# A nanobody against Treponema DNA polymerase III subunit beta

The nanobody covers a largely hydrophobic patch of strands, with an adjoining loop and nearby helices, on a protein annotated as DNA polymerase III subunit beta from an unclassified Treponema. All structures and changes in binding described here are computed, not measured.

Target sequence: MSAVQLSDKELTQVISAIRKLPQVERAVIFGSRAKGTSKRGSDVDIALFGDAVRRETVVELSNCLNEETVLPYSFDILDFAAIDNPDLIRHIERVGVLIYSKSDA

Starting nanobody: QVQLVESGGGSVQAGGSLRLSCAASGNTSLIAAMGWFRQGPGKEREGVASISLIFDKTYYTDSVKGRFTISQDNAKNTIYLQMNSLKPEDTAMYFCAGGNGLSTGGIRAEDYDYWGRGTQVTVSS

Structure prediction before any mutation:
Amino acid sequence: MSAVQLSDKELTQVISAIRKLPQVERAVIFGSRAKGTSKRGSDVDIALFGDAVRRETVVELSNCLNEETVLPYSFDILDFAAIDNPDLIRHIERVGVLIYSKSDA
Amino acid sequence: QVQLVESGGGSVQAGGSLRLSCAASGNTSLIAAMGWFRQGPGKEREGVASISLIFDKTYYTDSVKGRFTISQDNAKNTIYLQMNSLKPEDTAMYFCAGGNGLSTGGIRAEDYDYWGRGTQVTVSS
């Protein structure tokens, strides 16, 4: 069983910020928040999926979540397709939790 | 919120084939992985095959490799298990499972959040 250790209100705010970026097809939380062992105030790691995701997409979401919202976390945002480190890729694949899909189906 | 419904089970003679289907409904947009598990008489539930819906990666337990194929139809929110060269040892209740986690590195029951009620497969000698 996978768990995301953000409140429903907090997760809704994160998803709302992601939804504003049409380049993002899916988003995955990984790291301590995805494992169900995190505490409030720890980093939140998010990987973005989508052929149109670019550095500008990552920067825009990072600014929104870290500077413009009042959420009590630091967010690390990655473009999944741009990851070169195979250990990080395997980590995301093993522990990641899907939190957003652009598809309504 | 998510419902999984299996179909396609039945009785077949050894060497025969069956195709199982699992249709997902409800809030399915966050299902990242699905898989098949089975429970034979007097045995614990074991993983059979899994598929990442994100990466289109598949995994199989050793006893079914080369005989079973898992696949998906994204347009219908459905996965399939094609079972060929069936053996009496394949007799079991087959369960569909799904989850929000990406976990495609294994076929462990604890990695799945949603479960179907199962469909019976019986393979006679």

Numbering runs sequentially along each chain and follows no antibody scheme. In CDR1, Leu30 rests on target Leu98, Ile99 and Tyr100, and Ala32 on target Leu98. In CDR2, Ile54 meets target Arg26 and Phe49, Phe55 lies against target Phe49, Phe80 and Glu93, and Lys57 forms a salt bridge with that glutamate. In CDR3, Asn100 and Leu102 make backbone hydrogen bonds to target Leu98 and Gly96, respectively, and Leu102 nestles among target Val28, Ile92, Glu93 and Gly96.

Each trial makes replacements in the parent, the best nanobody so far.

## 1. Ser52Asn

Ser52Asn ranks lower than the starting design. Neither side chain holds a steady target contact, but binder Leu102 loses touch with target Ile92, suggesting an indirect effect.

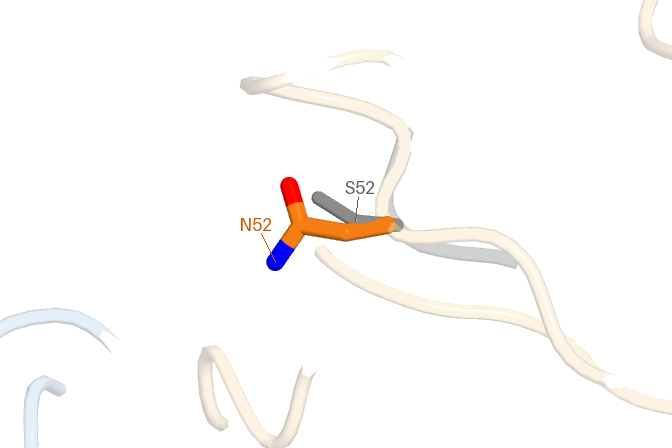
Ser52Asn, with the old side chain gray and the new orange; target residues, blue in other close-ups, are too distant to appear. Only one of the repeated predictions is pictured each time, with dashes for its possible hydrogen bonds; the description keeps to bonds found in a majority of the models.

## 2. Ala33Thr + Gly101Arg

Ala33Thr + Gly101Arg gives a predicted gain and becomes the parent. Thr33 has no lasting target contact, and Arg101, like the glycine, only grazes target Gly96 and Val97. Elsewhere, binder Ile54 gains target Leu98 and binder Asn100 gains target Val97, while binder Leu102 loses target Glu93. The loops may settle differently, though neither replacement can be credited alone.

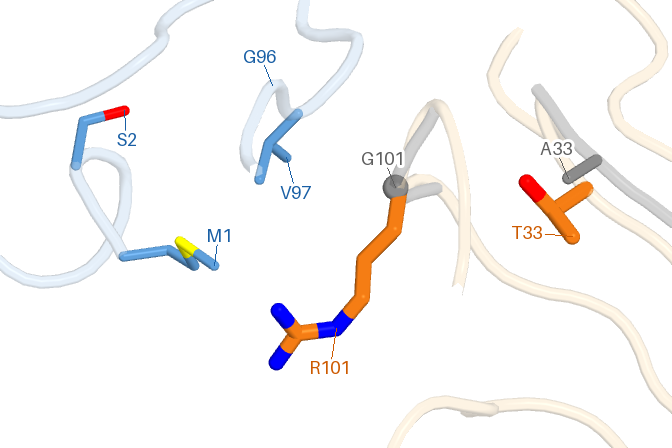
Gly101Arg and Ala33Thr with target Met1, Ser2, Gly96 and Val97.

## 3. Arg101Leu + Leu102Ser

Predicted binding is far weaker with Arg101Leu + Leu102Ser. Binder position 101 stays peripheral. Ser102 adds hydrogen bonds to the backbone of target Ile92 and Gly96 but gives up leucine's packing against target Val28 and Ile92. The polar bonds apparently cannot repay the lost hydrophobic contact.

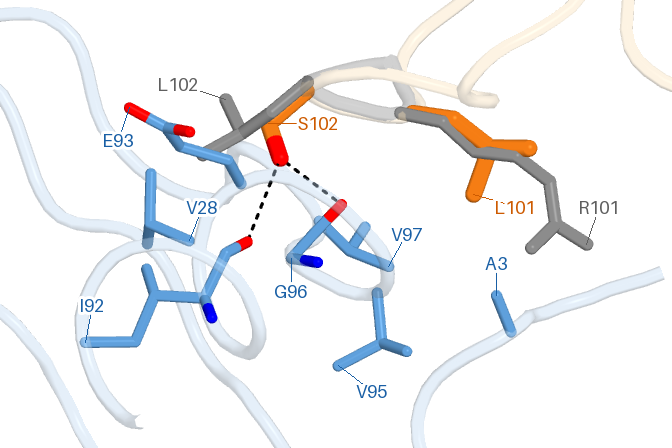
Leu102Ser and Arg101Leu with target Val28, Ile92, Gly96 and Val97.

## 4. Arg101Asp + Leu102Ile

Arg101Asp + Leu102Ile brings a large predicted loss. The nanobody cannot be placed reliably on the target, so contacts offer no explanation. The charge reversal, the altered branching or both could be responsible.

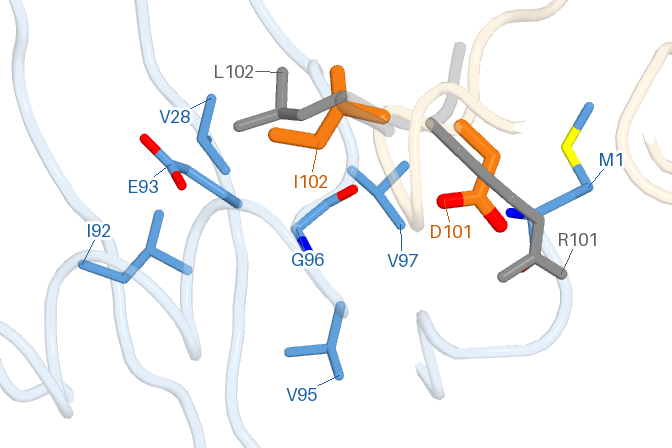
Leu102Ile and Arg101Asp with target Val28, Ile92, Glu93 and Gly96.

## 5. Ser29Lys + Ile54Phe

Ser29Lys + Ile54Phe is predicted to be neutral and is not kept. Binder position 29 only skims the target either way. Phe54 retains target Arg26 and Leu98 and adds Phe49, but binder Phe55 loses target Phe49 and Phe80, and binder Lys57 loses its salt bridge. The neighbouring rings may compete for one surface.

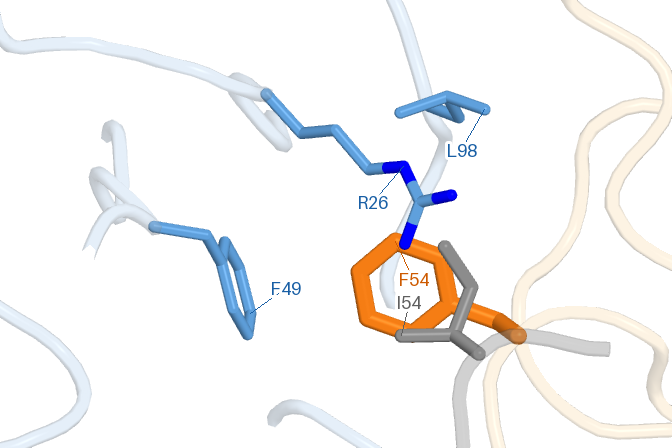
Ile54Phe with target Arg26, Phe49 and Leu98.

## 6. Phe55Pro + Asn100Asp

Phe55Pro + Asn100Asp is expected to hurt. Asp100 preserves the asparagine's contacts with target Val97 and Leu98, whereas Pro55 reaches only target Glu93. Losing ring-to-ring packing with target Phe49 and Phe80 is the likelier cause.

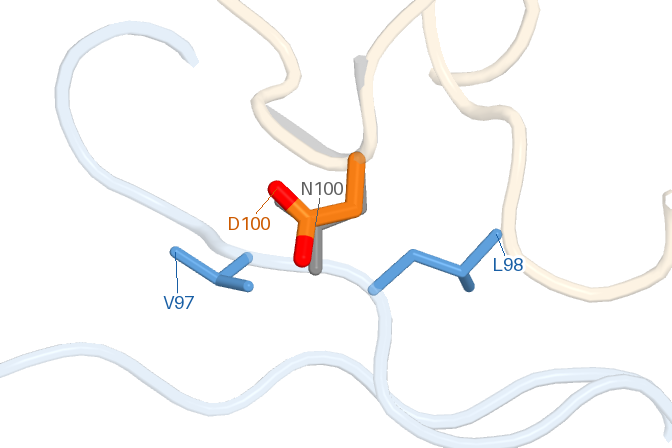
Asn100Asp with target Val97 and Leu98.

## 7. Leu30Val + Ser103Asp

Leu30Val + Ser103Asp ranks far lower. The shorter Val30 merely brushes target Leu98 and Ile99 and no longer reaches Tyr100. Asp103, replacing a loosely engaged serine, gains a backbone hydrogen bond with target Glu93 but brings two negative charges close. Either lost packing or repulsion could contribute.

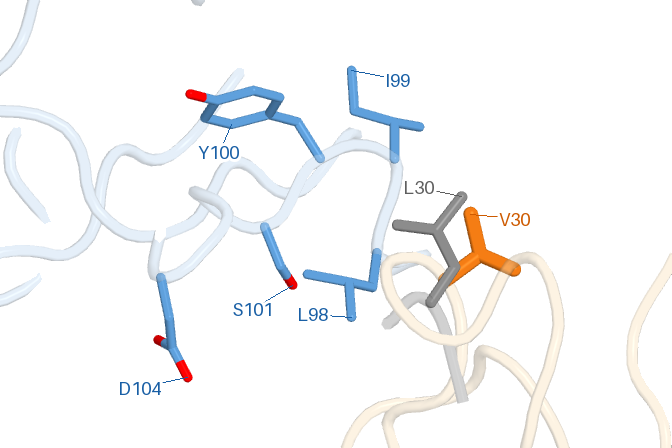
Leu30Val with target Leu98, Ile99 and Tyr100.

## 8. Phe55Trp + Ser103Asn

Phe55Trp + Ser103Asn is predicted to be deleterious. Asn103 remains at the fringe. Trp55 keeps target Glu93 but loses both target phenylalanines, and the salt bridge from binder Lys57 disappears. Aromatic character alone seems insufficient, perhaps because the larger ring fits poorly.

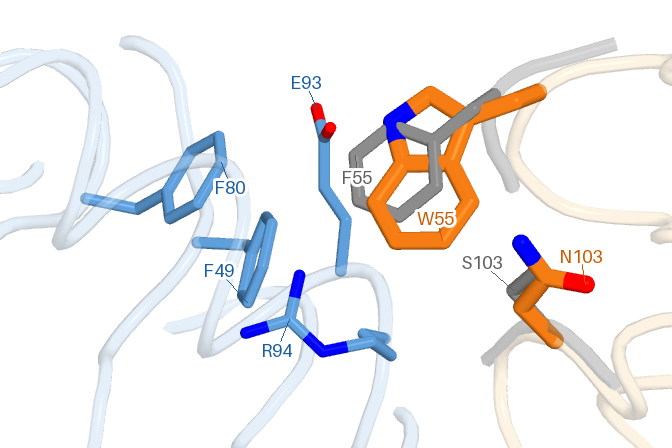
Phe55Trp and Ser103Asn with target Phe49, Phe80, Glu93 and Arg94.

## 9. Leu30Tyr + Leu102Val

With Leu30Tyr + Leu102Val, predicted binding is weaker. Tyr30 holds target Ile99 but loses Leu98 and Tyr100. Val102 keeps its backbone bond and touches target Glu93, yet falls short of Ile92. Both sites plausibly prefer leucine's shape, although their effects cannot be separated here.

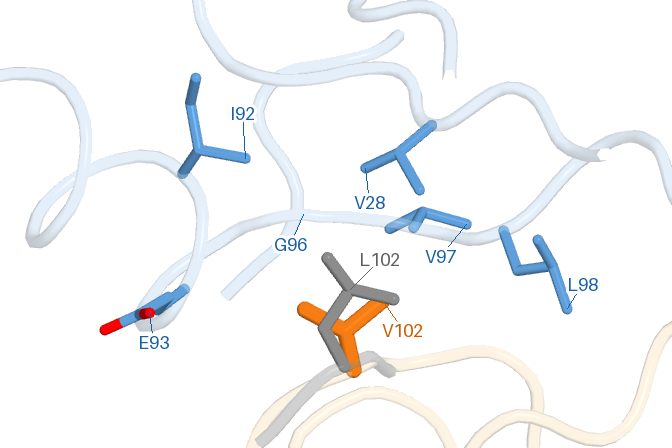
Leu102Val with target Val28, Ile92, Glu93 and Gly96.

## 10. Phe55Lys + Ser103Tyr

Phe55Lys + Ser103Tyr yields a predicted loss. Lys55 forms a salt bridge with target Glu93, and Tyr103 leans on target Arg94, but the packing of binder position 55 on target Phe49 and Phe80 is gone. Charged groups must shed water to pair, which may make this a poor exchange.

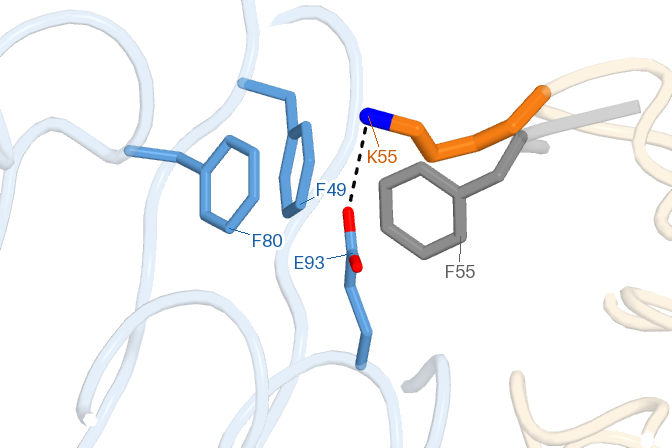
Phe55Lys with target Phe49, Phe80 and Glu93.

## 11. Ile54Lys

Ile54Lys is expected to hurt badly. Isoleucine lies against target Arg26 and Leu98; lysine instead touches target Phe49 and puts its positive charge near Arg26. Repulsion, together with the lost packing, probably explains the result.

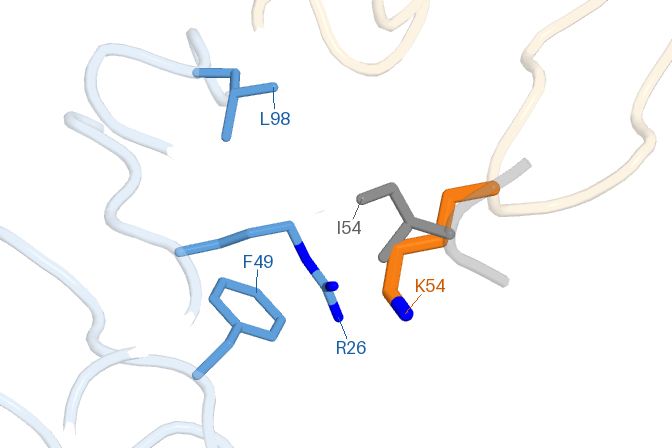
Ile54Lys with target Arg26, Phe49 and Leu98.

## 12. Asn100Met + Leu102Gln

Asn100Met + Leu102Gln ranks far below the parent. No trustworthy arrangement of the complex emerges, so the new contacts are unknown. A polar amide would plausibly suit target Val28 and Ile92 poorly, but the methionine may also contribute.

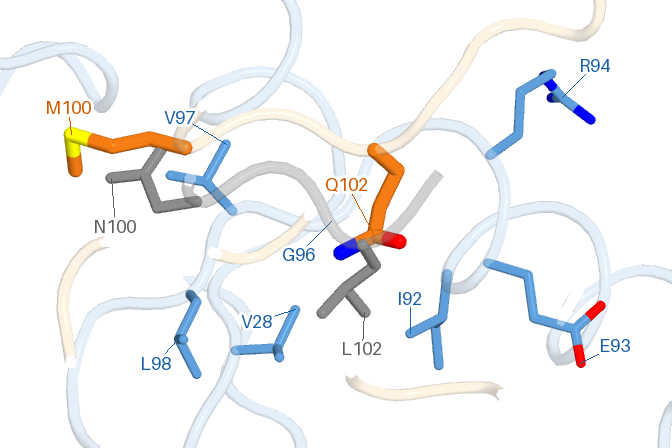
Leu102Gln and Asn100Met with target Val28, Ile92, Gly96, Val97 and Leu98.

## 13. Leu102Lys

Leu102Lys alone causes a large predicted loss. Lysine abandons target Val28 and Ile92 and the backbone bond to Gly96, which it now scarcely reaches. Binder Asn100 also loses its backbone bond to target Leu98. The leucine therefore appears to anchor this whole stretch of CDR3.

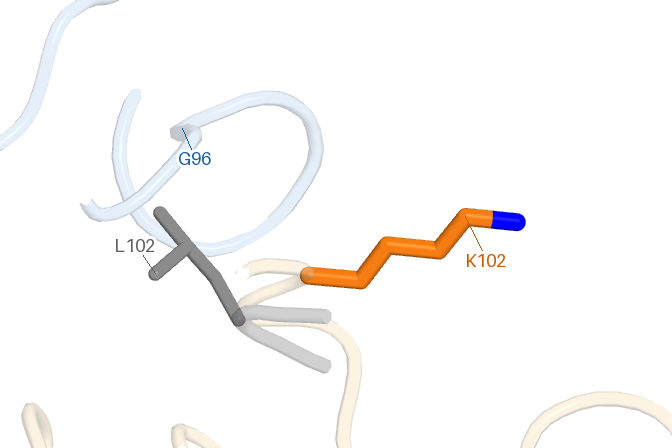
Leu102Lys with target Gly96, the old binder overlaid on the new pose.

## 14. Ser103Asp + Asp111Asn

Ser103Asp + Asp111Asn is predicted to be beneficial, and both replacements are carried forward. Where serine made only glancing contact, Asp103 bonds backbone to backbone with target Glu93 and rests against Arg94. Binder Leu102 regains target Glu93, while binder position 111 has no steady contact before or after.

Neither replacement is isolated. Still, Asp103 is evidently tolerated here, which points toward Leu30Val as the main liability in trial 7.

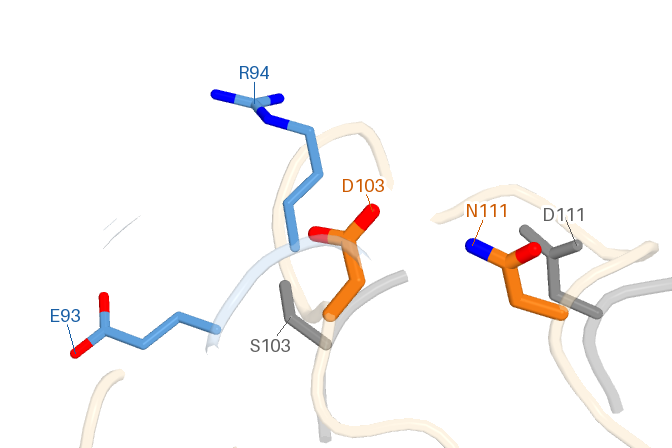
Ser103Asp and Asp111Asn with target Glu93 and Arg94.

## 15. Leu30Trp + Phe55His

Predicted binding is much weaker for Leu30Trp + Phe55His. Trp30 keeps target Ile99 and Tyr100 but trades Leu98 for Met1. His55 retains target Phe80 and hydrogen-bonds to Glu93, but loses Phe49. Each gives up a hydrophobic partner, and contacts gained elsewhere seemingly fail to compensate.

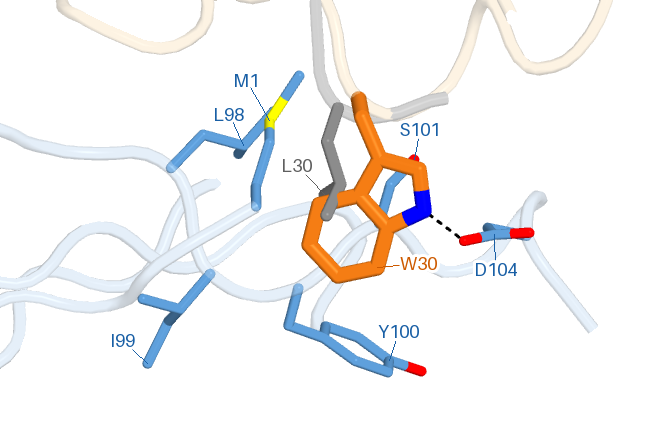
Leu30Trp with target Met1, Leu98, Ile99 and Tyr100.

## 16. Gly105Phe

Gly105Phe ranks higher and becomes the parent. Neither residue touches the target consistently, so direct contacts do not explain the predicted gain. Replacing a flexible glycine might restrict CDR3 to a useful shape.

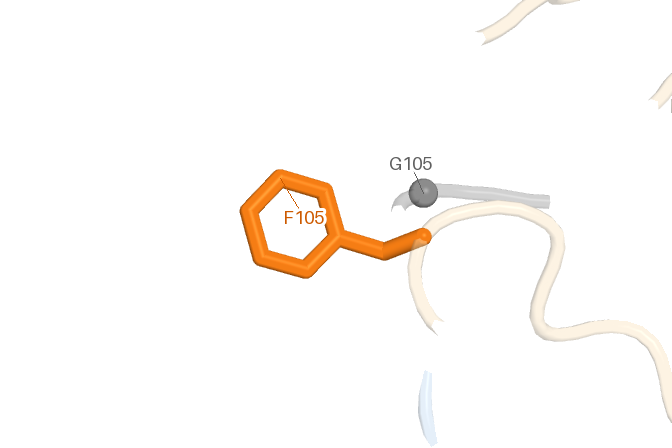
Gly105Phe, with no target residue near enough to draw.

## 17. Arg101Gln + Leu102Ile

Arg101Gln + Leu102Ile is predicted to be strongly deleterious. Gln101 stays marginal, like the arginine. Ile102 keeps target Val28, Glu93 and Gly96 but loses Ile92 and Val97, and binder Asp103 loses its hold on target Glu93 and Arg94. Isoleucine branches closer to the backbone than leucine, which may unsettle the loop.

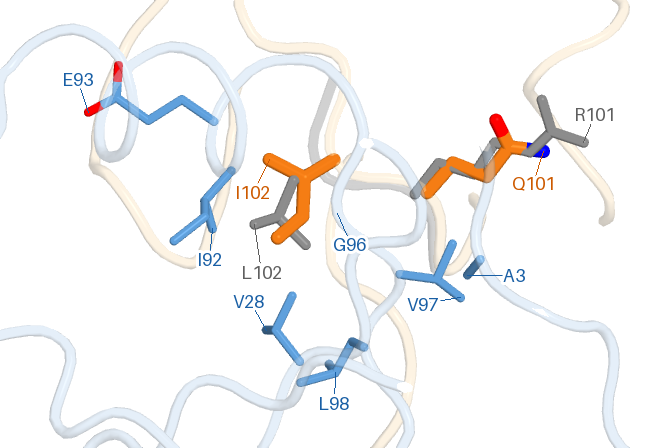
Leu102Ile and Arg101Gln with target Val28, Ile92, Glu93, Gly96 and Val97.

## What this target wants from a binder

The best design comes from trial 16 and ranks far higher than the start, with a confidently predicted interface. It carries Ala33Thr + Gly101Arg + Ser103Asp + Gly105Phe + Asp111Asn.

Final nanobody: QVQLVESGGGSVQAGGSLRLSCAASGNTSLIATMGWFRQGPGKEREGVASISLIFDKTYYTDSVKGRFTISQDNAKNTIYLQMNSLKPEDTAMYFCAGGNRLDTFGIRAENYDYWGRGTQVTVSS

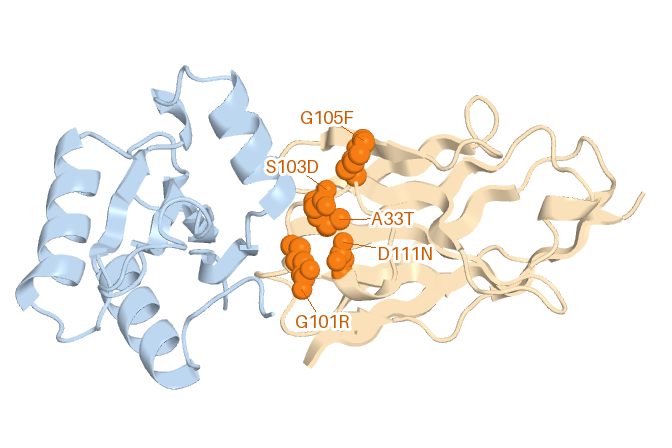
The final complex, with the target pale blue, the binder pale orange and side chains that differ from the start as orange spheres.

The predictions favor keeping the binder's hydrophobic contacts and refining the positions around them. Leucine suits position 102, against target Val28 and Ile92, and position 30, across target Leu98 to Tyr100. Phenylalanine suits position 55, beside target Phe49 and Phe80. Position 54 favors a nonpolar side chain, with isoleucine retained and phenylalanine apparently tolerated.

The favored design also has backbone hydrogen bonds from binder positions 100, 102 and 103 to target Leu98, Gly96 and Glu93, respectively, and a salt bridge from binder Lys57 to target Glu93.

The predictions most clearly disfavor lysine at binder position 102 or at position 54, next to target Arg26. Paired replacements further argue against changing the size, branching or polarity of binder Leu30, Phe55 and Leu102, even when the exchange offers a new hydrogen bond or salt bridge.